# Nanobody mutations against a BlaI family repressor

The binder covered a patch of helices, strands and loops, mixing aromatic and charged side chains, on a BlaI family penicillinase repressor from Desulfitobacterium. All structures and binding effects were computed, not measured, and may be mistaken.

Target: MANKKVGLSDSEWKILKVLWEHYPLSCRQIENQLKEDTGWTRHDIFSFLKRMEVKGAVHRKEASPHHLYYPILDYQEAVADETRSFLKKLWDGNLGLMVSSMVREEKLGEKEIDELMKSLQEAKKGLGGELK

Starting nanobody: QVQLQESGGGLVQAGGSLRLSCVASGRISDDDLHVWFRQAPGKERKFVAAIHYDDTVYAESVKGRFTISRDNAKNTVHLQMNSLKPEDTAVYYCHSLERGSRLGYWGKGTQVTVSS

Here is the predicted structure of the unmutated complex.
């Protein structure tokens, strides 16, 4: 499967999160979902959606009385891309360095470290069956 | 863990038709968003068509020529492609977005080649 790199702004992330949960939605419906949190106008939402269409993150279905929007960018793919960009930008792709830093900054305690190790051990057992 | 497998691709002359199928290893639902994408050599993957319940959407370049449908009993999504053009040449991918969990599943793709 070909990797597609999509850079999403914070605004675009907020809209896509709403769409992943509530698709399909009109621009007004998206505005209503985000009004209290953001204060964005319908015009703002429309501008964000146009950019997201260009990026391939959403698709607009022409409809009456209002166009409807579907989330096209996959959630897991978007999260993976964001995580990869974050690691590359701040940690040169080195996950071990990030975790070590979090331990030094007391962001991870012994309990969290044990849970992480357990999760990694479970994930390692699945590597031979990655295609499952 | 749901797996998707596309079939029905091949070589066809311009003006011809093909019917793609995407079979899921698990049960599919009307509420999931099922999407066909395509990717031509050296190009970005592009949206082709999507279905959610009875609501269908199409990229402008295929509207009127392609039809997406779903057969829940067979865990299959179809893409009927009529009036094929050389620019439709691409690997076609099936994708399903499961509502609620936000889990997305991808097929491995099937090649469609349209000769002039």
């Amino acid at each position: 499967m070909a990797n597609k790199k999509v850079g999403l702004s914070d605004s675009e992330w907020k809209i896509l999160k709403v769409l992943w949960e509530h698709y399909p939605l009109s621009c007004r419906q998206i505005e209503n979902q985000l009004k209290e949190d953001t204060g964005w106008t319908r015009h703002d939402i429309f501008s964000f959606l146009k950019r997201m269409e260009v990026k391939g993150a959403v698709h607009r279905k022409e409809a009456s009385p209002h166009h409807l929007y579907y989330p096209i960018l996959d959630y897991q793919e978007a999260v993976a891309d964001e995580t990869r960009s974050f690691l590359k930008k701040l940690w040169d792709g080195n996950l071990g360095l990030m975790v070590s830093s979090m331990v030094r900054e007391e962001k991870l305690g012994e309990k969290e470290i044990d849970e992480l190790m357990k999760s990694l051990q479970e994930a390692k057992k699945g590597l031979g069956g990655e295609l499952k | 863990q749901v797996q998707l497998q596309e079939s029905g691709g091949g070589l066809v002359q311009a003006g011809g038709s093909l019917r793609l199928s995407c079979v899921a290893s698990g049960r599919i639902s009307d509420d999931d968003l099922h999407v066909w994408f395509r990717q031509a050599p050296g190009k970005e993957r592009k949206f082709v068509a999507a279905i959610h319940y009875d609501d269908t959407v199409y990229a402008e370049s295929v509207k009127g020529r392609f039809t997406i449908s779903r057969d829940n009993a067979k865990n299959t999504v179809h893409l009927q492609m009529n009036s094929l053009k050389p620019e439709d040449t691409a690997v076609y991918y099936c994708h399903s977005l499961e509502r609620g969990s936000r889990l997305g599943y991808w097929g491995k793709g099937t090649q469609v080649t349209v000769s002039s």

Numbering is sequential along each chain, not by an antibody scheme. Each mutant was built on and compared with the baseline, the best design up to then.

## 1. His52 and Tyr58

With leucine in place of His52 and asparagine in place of Tyr58, predicted binding came out far weaker. In CDR2, His52 had rested against target Tyr23 and Tyr70, while Tyr58 had grazed target His59. The mutant had no reliable placement, and the two effects could not be separated here.

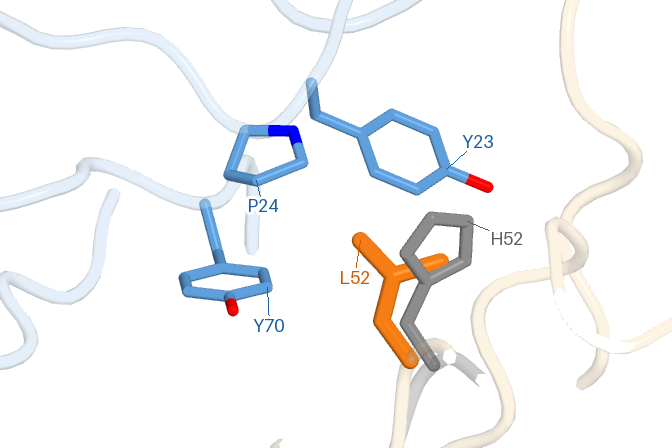
Leucine (orange) in place of His52 (gray), with target Tyr23, Pro24 and Tyr70 (blue). In every panel, a dashed line is a polar contact in that particular model; a bond that most other predictions lack is treated as absent in the text.

## 2. Gly104

Leucine in place of Gly104 was predicted to be unfavorable. This CDR3 glycine had brushed target Asp74 and Gln76, whereas leucine made no lasting contact. The site may have lacked room for a side chain.

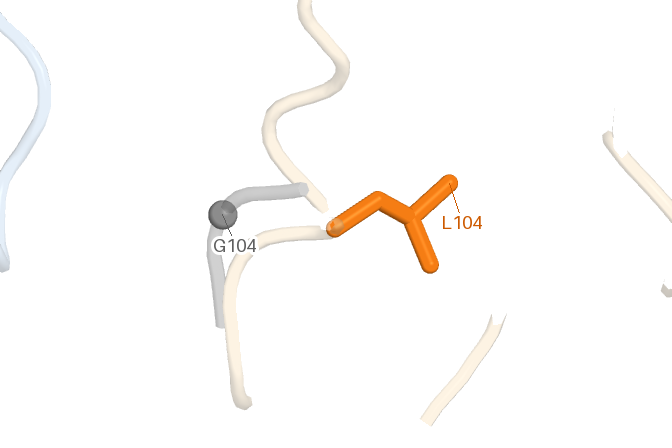
Leucine in place of Gly104, with the old binder overlaid on the new pose and no target residue close enough to draw.

## 3. Gly104

Glutamine in place of Gly104 weakened modelled binding. The glycine's light contact with target Asp74 and Gln76 gave way to an uncertain pose. Since polar and hydrophobic replacements both lost, size or backbone flexibility probably mattered more than polarity.

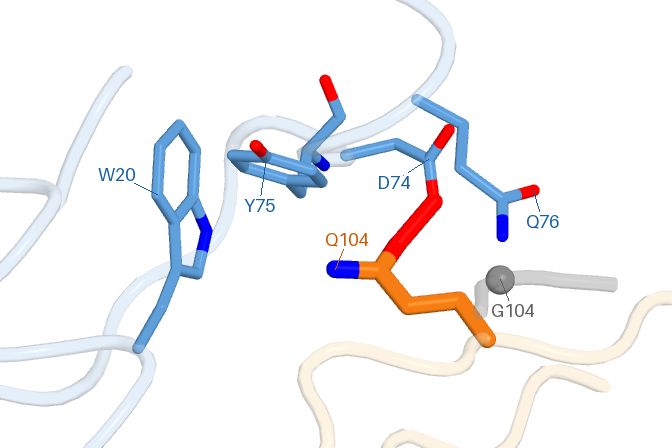
Glutamine in place of Gly104, with target Trp20, Asp74, Tyr75 and Gln76.

## 4. Leu97

Alanine in place of Leu97 was predicted to leave the binder about as good as the baseline. The CDR3 leucine had packed against target Tyr23, which alanine scarcely reached, and binder Arg102 lost its salt bridge to target Glu21. The contacts did not explain this tolerance. Leucine stayed.

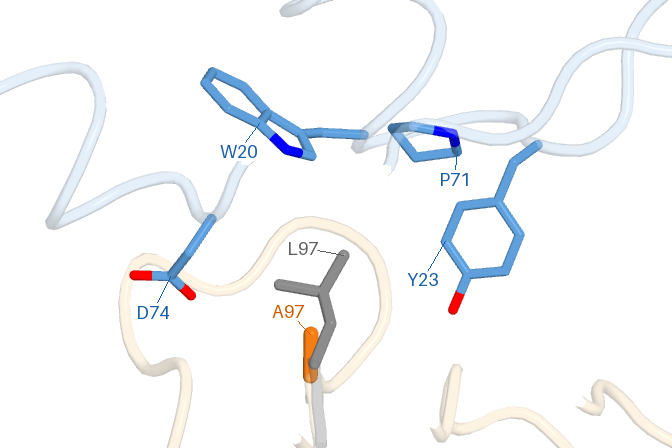
Alanine in place of Leu97, with target Trp20, Tyr23, Pro71 and Asp74.

## 5. Leu33 and Gly104

After glutamate was put in place of Leu33 and phenylalanine in place of Gly104, computed affinity was far lower. No dependable pose emerged. In CDR1, Leu33 had nestled against target Tyr23, Tyr70 and Pro71, with a backbone hydrogen bond to Tyr23. A charge among those rings was plausibly costly, but the glycine beside target Asp74 and Gln76 had also gone.

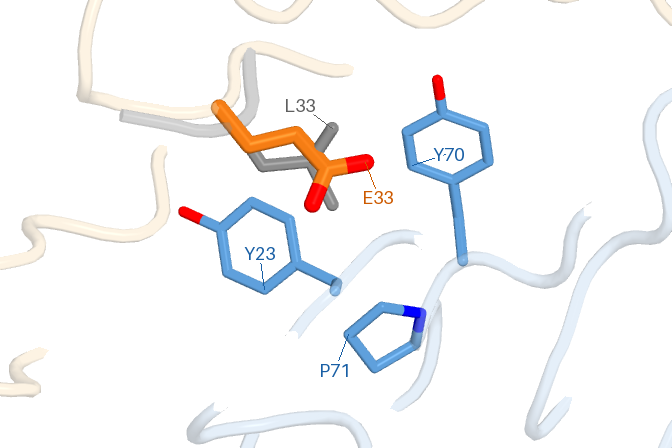
Glutamate in place of Leu33, overlaid on the earlier pose, with target Tyr23, Tyr70 and Pro71.

## 6. Ser29 and Ser101

Phenylalanine in place of Ser29 and threonine in place of Ser101 made the nanobody bind better in the prediction, and both entered the baseline. Neither position, in CDR1 and CDR3 respectively, held a steady target contact before or after. Binder Arg102 gained packing against target Glu21, suggesting an indirect effect that could not be assigned to either mutation.

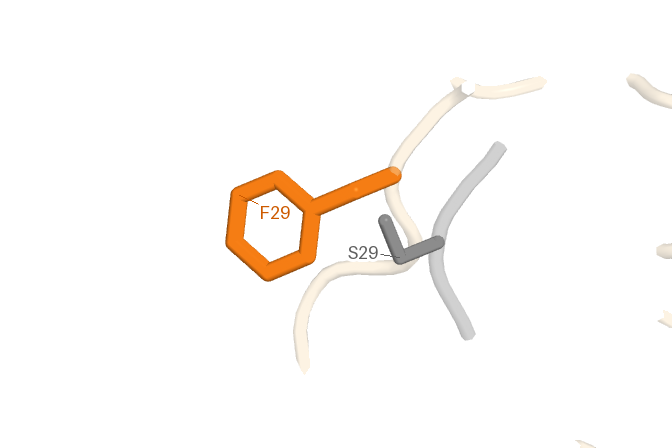
Phenylalanine in place of Ser29, with no target residue close enough to draw.

## 7. Val57

With tryptophan in place of Val57, predicted binding came out about equal to the baseline. The CDR2 valine had lain against target His59, Lys61 and Tyr70, and tryptophan kept all but Lys61. Gains elsewhere, including a hydrogen bond from binder His52 to target Tyr70, may have been offset by losses, including framework packing against target His59 and Ile72. The mutation was not kept.

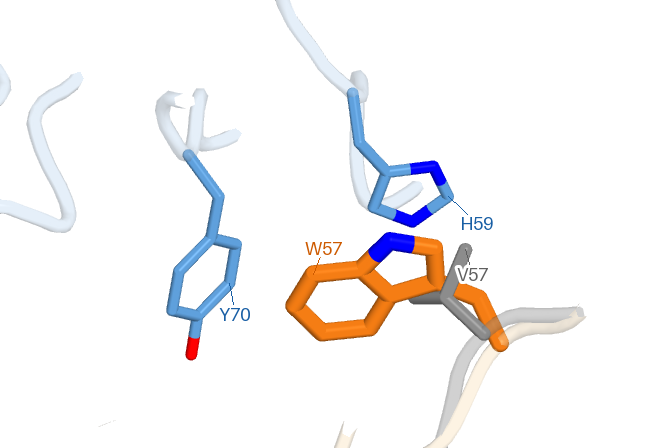
Tryptophan in place of Val57, with the old binder overlaid on the new pose beside target His59 and Tyr70.

## 8. His95

Tyrosine in place of His95 was computed to be favorable and was carried forward. The CDR3 histidine had hydrogen-bonded to target Asp74. Tyrosine kept that bond and added packing against the aspartate, so its larger ring probably filled the space better.

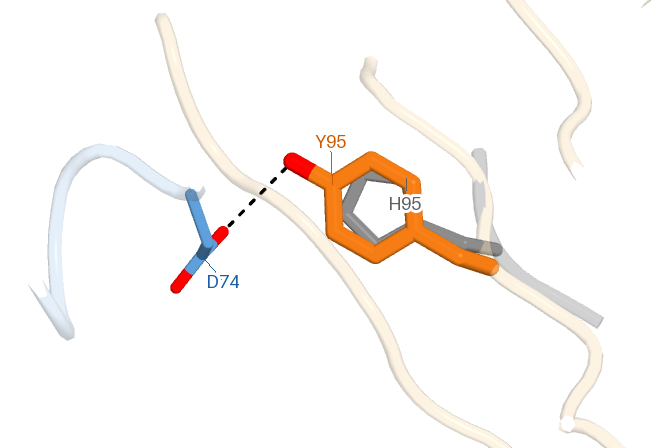
Tyrosine in place of His95, with target Asp74.

## 9. Leu33 and Gly104

Valine in place of Leu33 and glutamate in place of Gly104 greatly weakened predicted binding, leaving no trustworthy pose. In this baseline, Gly104 had made a backbone hydrogen bond to target Gln76. Glutamate may have disturbed it, or the shorter valine may have fallen short of target Tyr23, Tyr70 and Pro71.

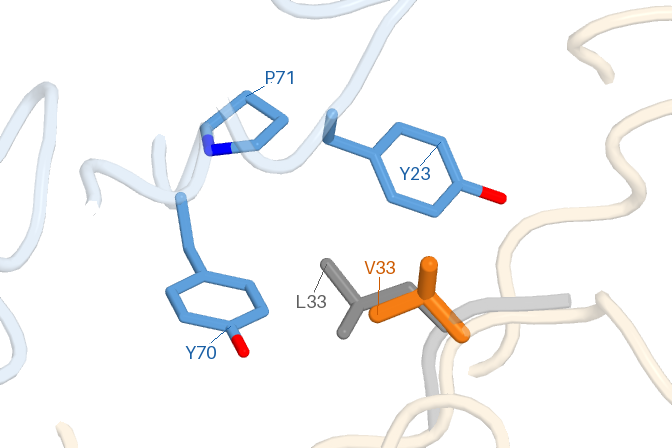
Valine in place of Leu33, overlaid on the earlier pose, with target Tyr23, Tyr70 and Pro71.

## 10. Gly104

Isoleucine in place of Gly104 was predicted to give a far poorer binder, with no secure placement. Its branched side chain may have prevented the close approach that let glycine's backbone bond to target Gln76, consistent with the other losses here.

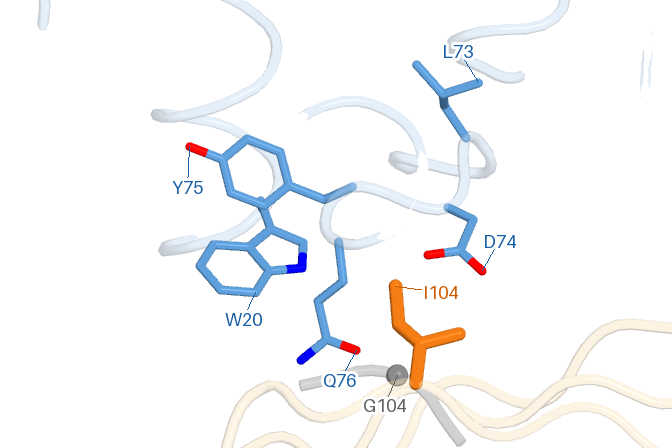
Isoleucine in place of Gly104, with target Trp20, Leu73, Asp74, Tyr75 and Gln76.

## 11. Asp55 and Arg102

After leucine was put in place of Asp55 and tyrosine in place of Arg102, expected affinity was far lower and the pose uncertain. Arg102 had formed a salt bridge with target Glu21 and leaned on Trp20 and Tyr75, while Asp55 had only skimmed target Lys61 and Tyr70. Losing the positive charge was a plausible cause, though not one tested alone.

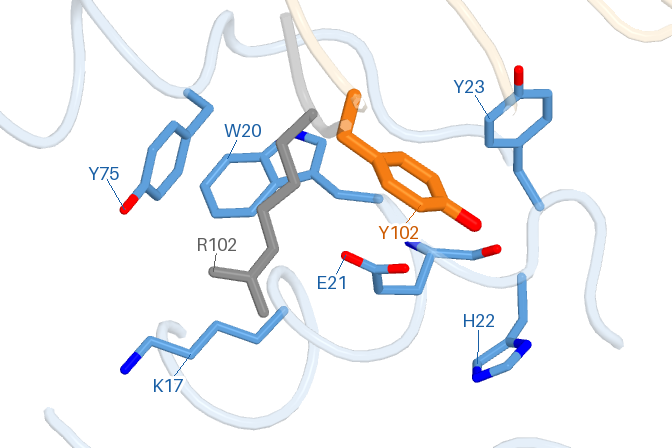
Tyrosine in place of Arg102, overlaid on the earlier pose, with target residues including Trp20, Glu21 and Tyr75.

## 12. Tyr95

Phenylalanine in place of Tyr95 made the nanobody bind far worse in the prediction, without a convincing pose. Only a hydroxyl was removed, which pointed to the hydrogen bond with target Asp74. Tyrosine and histidine can both donate one to a carboxylate, but phenylalanine cannot.

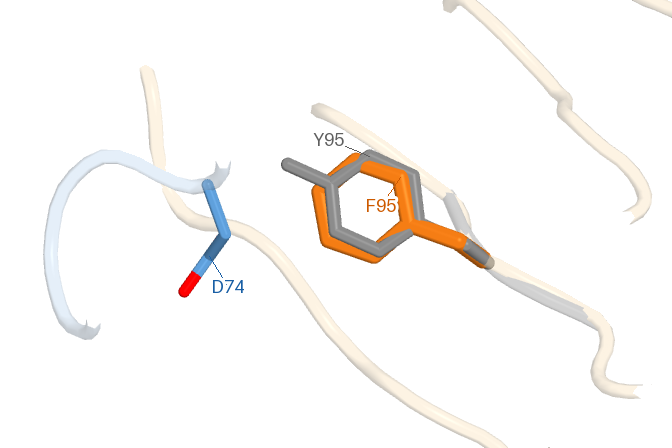
Phenylalanine in place of Tyr95, overlaid on the earlier pose, with target Asp74.

## 13. His52

With leucine in place of His52, modelled binding came out about level with the baseline. Histidine had contacted target Tyr23, and leucine also reached Pro24 and Tyr70. However, binder Arg99 lost a hydrogen bond to the backbone of target Glu21, and binder Glu44 left target Lys4. Histidine stayed. The result implicated Asn58, or the combination, in the first mutant's loss, although the baselines differed.

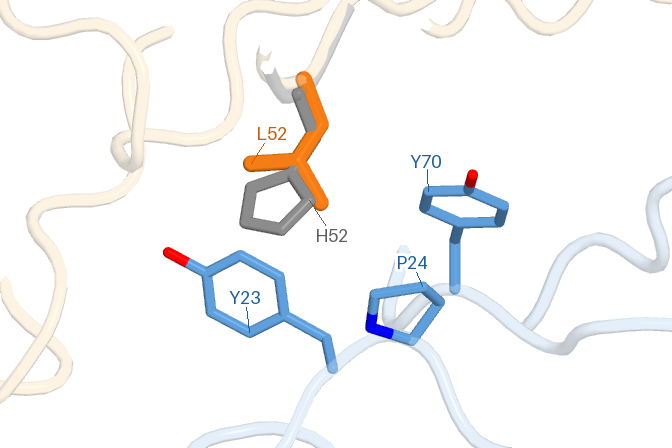
Leucine in place of His52, with target Tyr23, Pro24 and Tyr70.

## 14. Val57

Leucine in place of Val57 was predicted to be favorable and joined the baseline. Its packing shifted from target Lys61 and Tyr70 to His59 and Tyr70. Binder His52 gained packing and a hydrogen bond with target Tyr70, and binder Asp55 settled against target Lys61, though binder Glu44 lost target Lys4. Leucine perhaps offered more reach than valine without tryptophan's bulk.

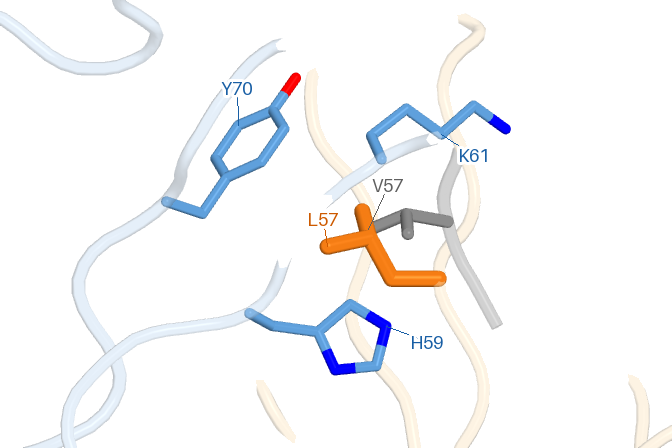
Leucine in place of Val57, with target His59, Lys61 and Tyr70.

## 15. Tyr95 and Gly100

Phenylalanine in place of Tyr95 and aspartate in place of Gly100 sharply weakened computed binding, and no reliable pose remained. Gly100 had made no lasting target contact. Losing the hydroxyl that bonded to target Asp74 had already sufficed for a large drop, so the new aspartate's effect remained unknown.

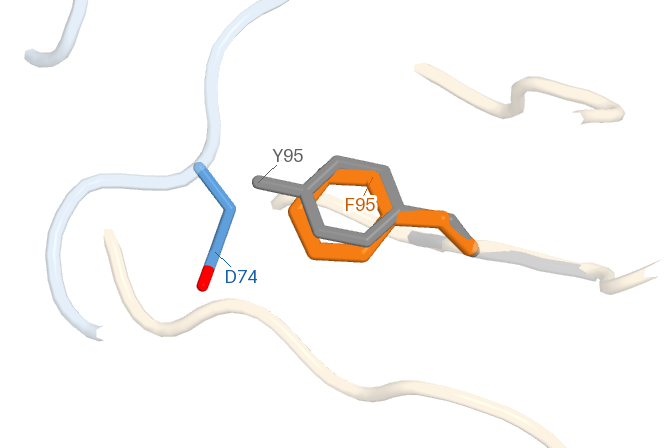
Phenylalanine in place of Tyr95, overlaid on the earlier pose, with target Asp74.

## What the predictions favored

The best design carried Phe29, Leu57, Tyr95 and Thr101. It had a confidently modelled interface and was predicted to bind far better than the starting nanobody.

Final nanobody: QVQLQESGGGLVQAGGSLRLSCVASGRIFDDDLHVWFRQAPGKERKFVAAIHYDDTLYAESVKGRFTISRDNAKNTVHLQMNSLKPEDTAVYYCYSLERGTRLGYWGKGTQVTVSS

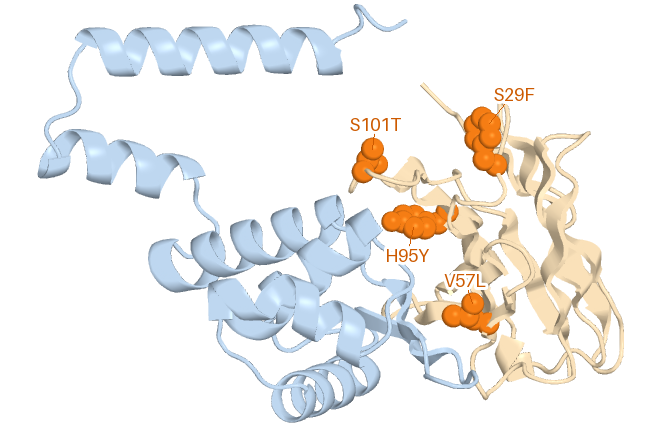
The final complex, with the target pale blue, the binder pale orange and the mutated side chains as orange spheres.

The predictions favored hydrophobic cover for target Tyr23, Tyr70 and His59, supplied by binder Leu33, Leu57 and Leu97, with framework Phe37 and Phe47 against target Ile72. The target's acidic residues were met by complementary partners: a hydrogen-bonding tyrosine at binder position 95 for Asp74, Arg102 for Glu21 and Arg45 for Glu77. Binder positions 52 and 97 each tolerated the replacement tried, and Phe29 with Thr101 helped as a pair.

The clearest things to avoid in the binder were a larger residue at Gly104 and loss of the hydrogen bond donor at position 95. Replacing Leu33, Asp55, Tyr58 or Arg102 also accompanied large predicted losses, but was only tried in double mutants.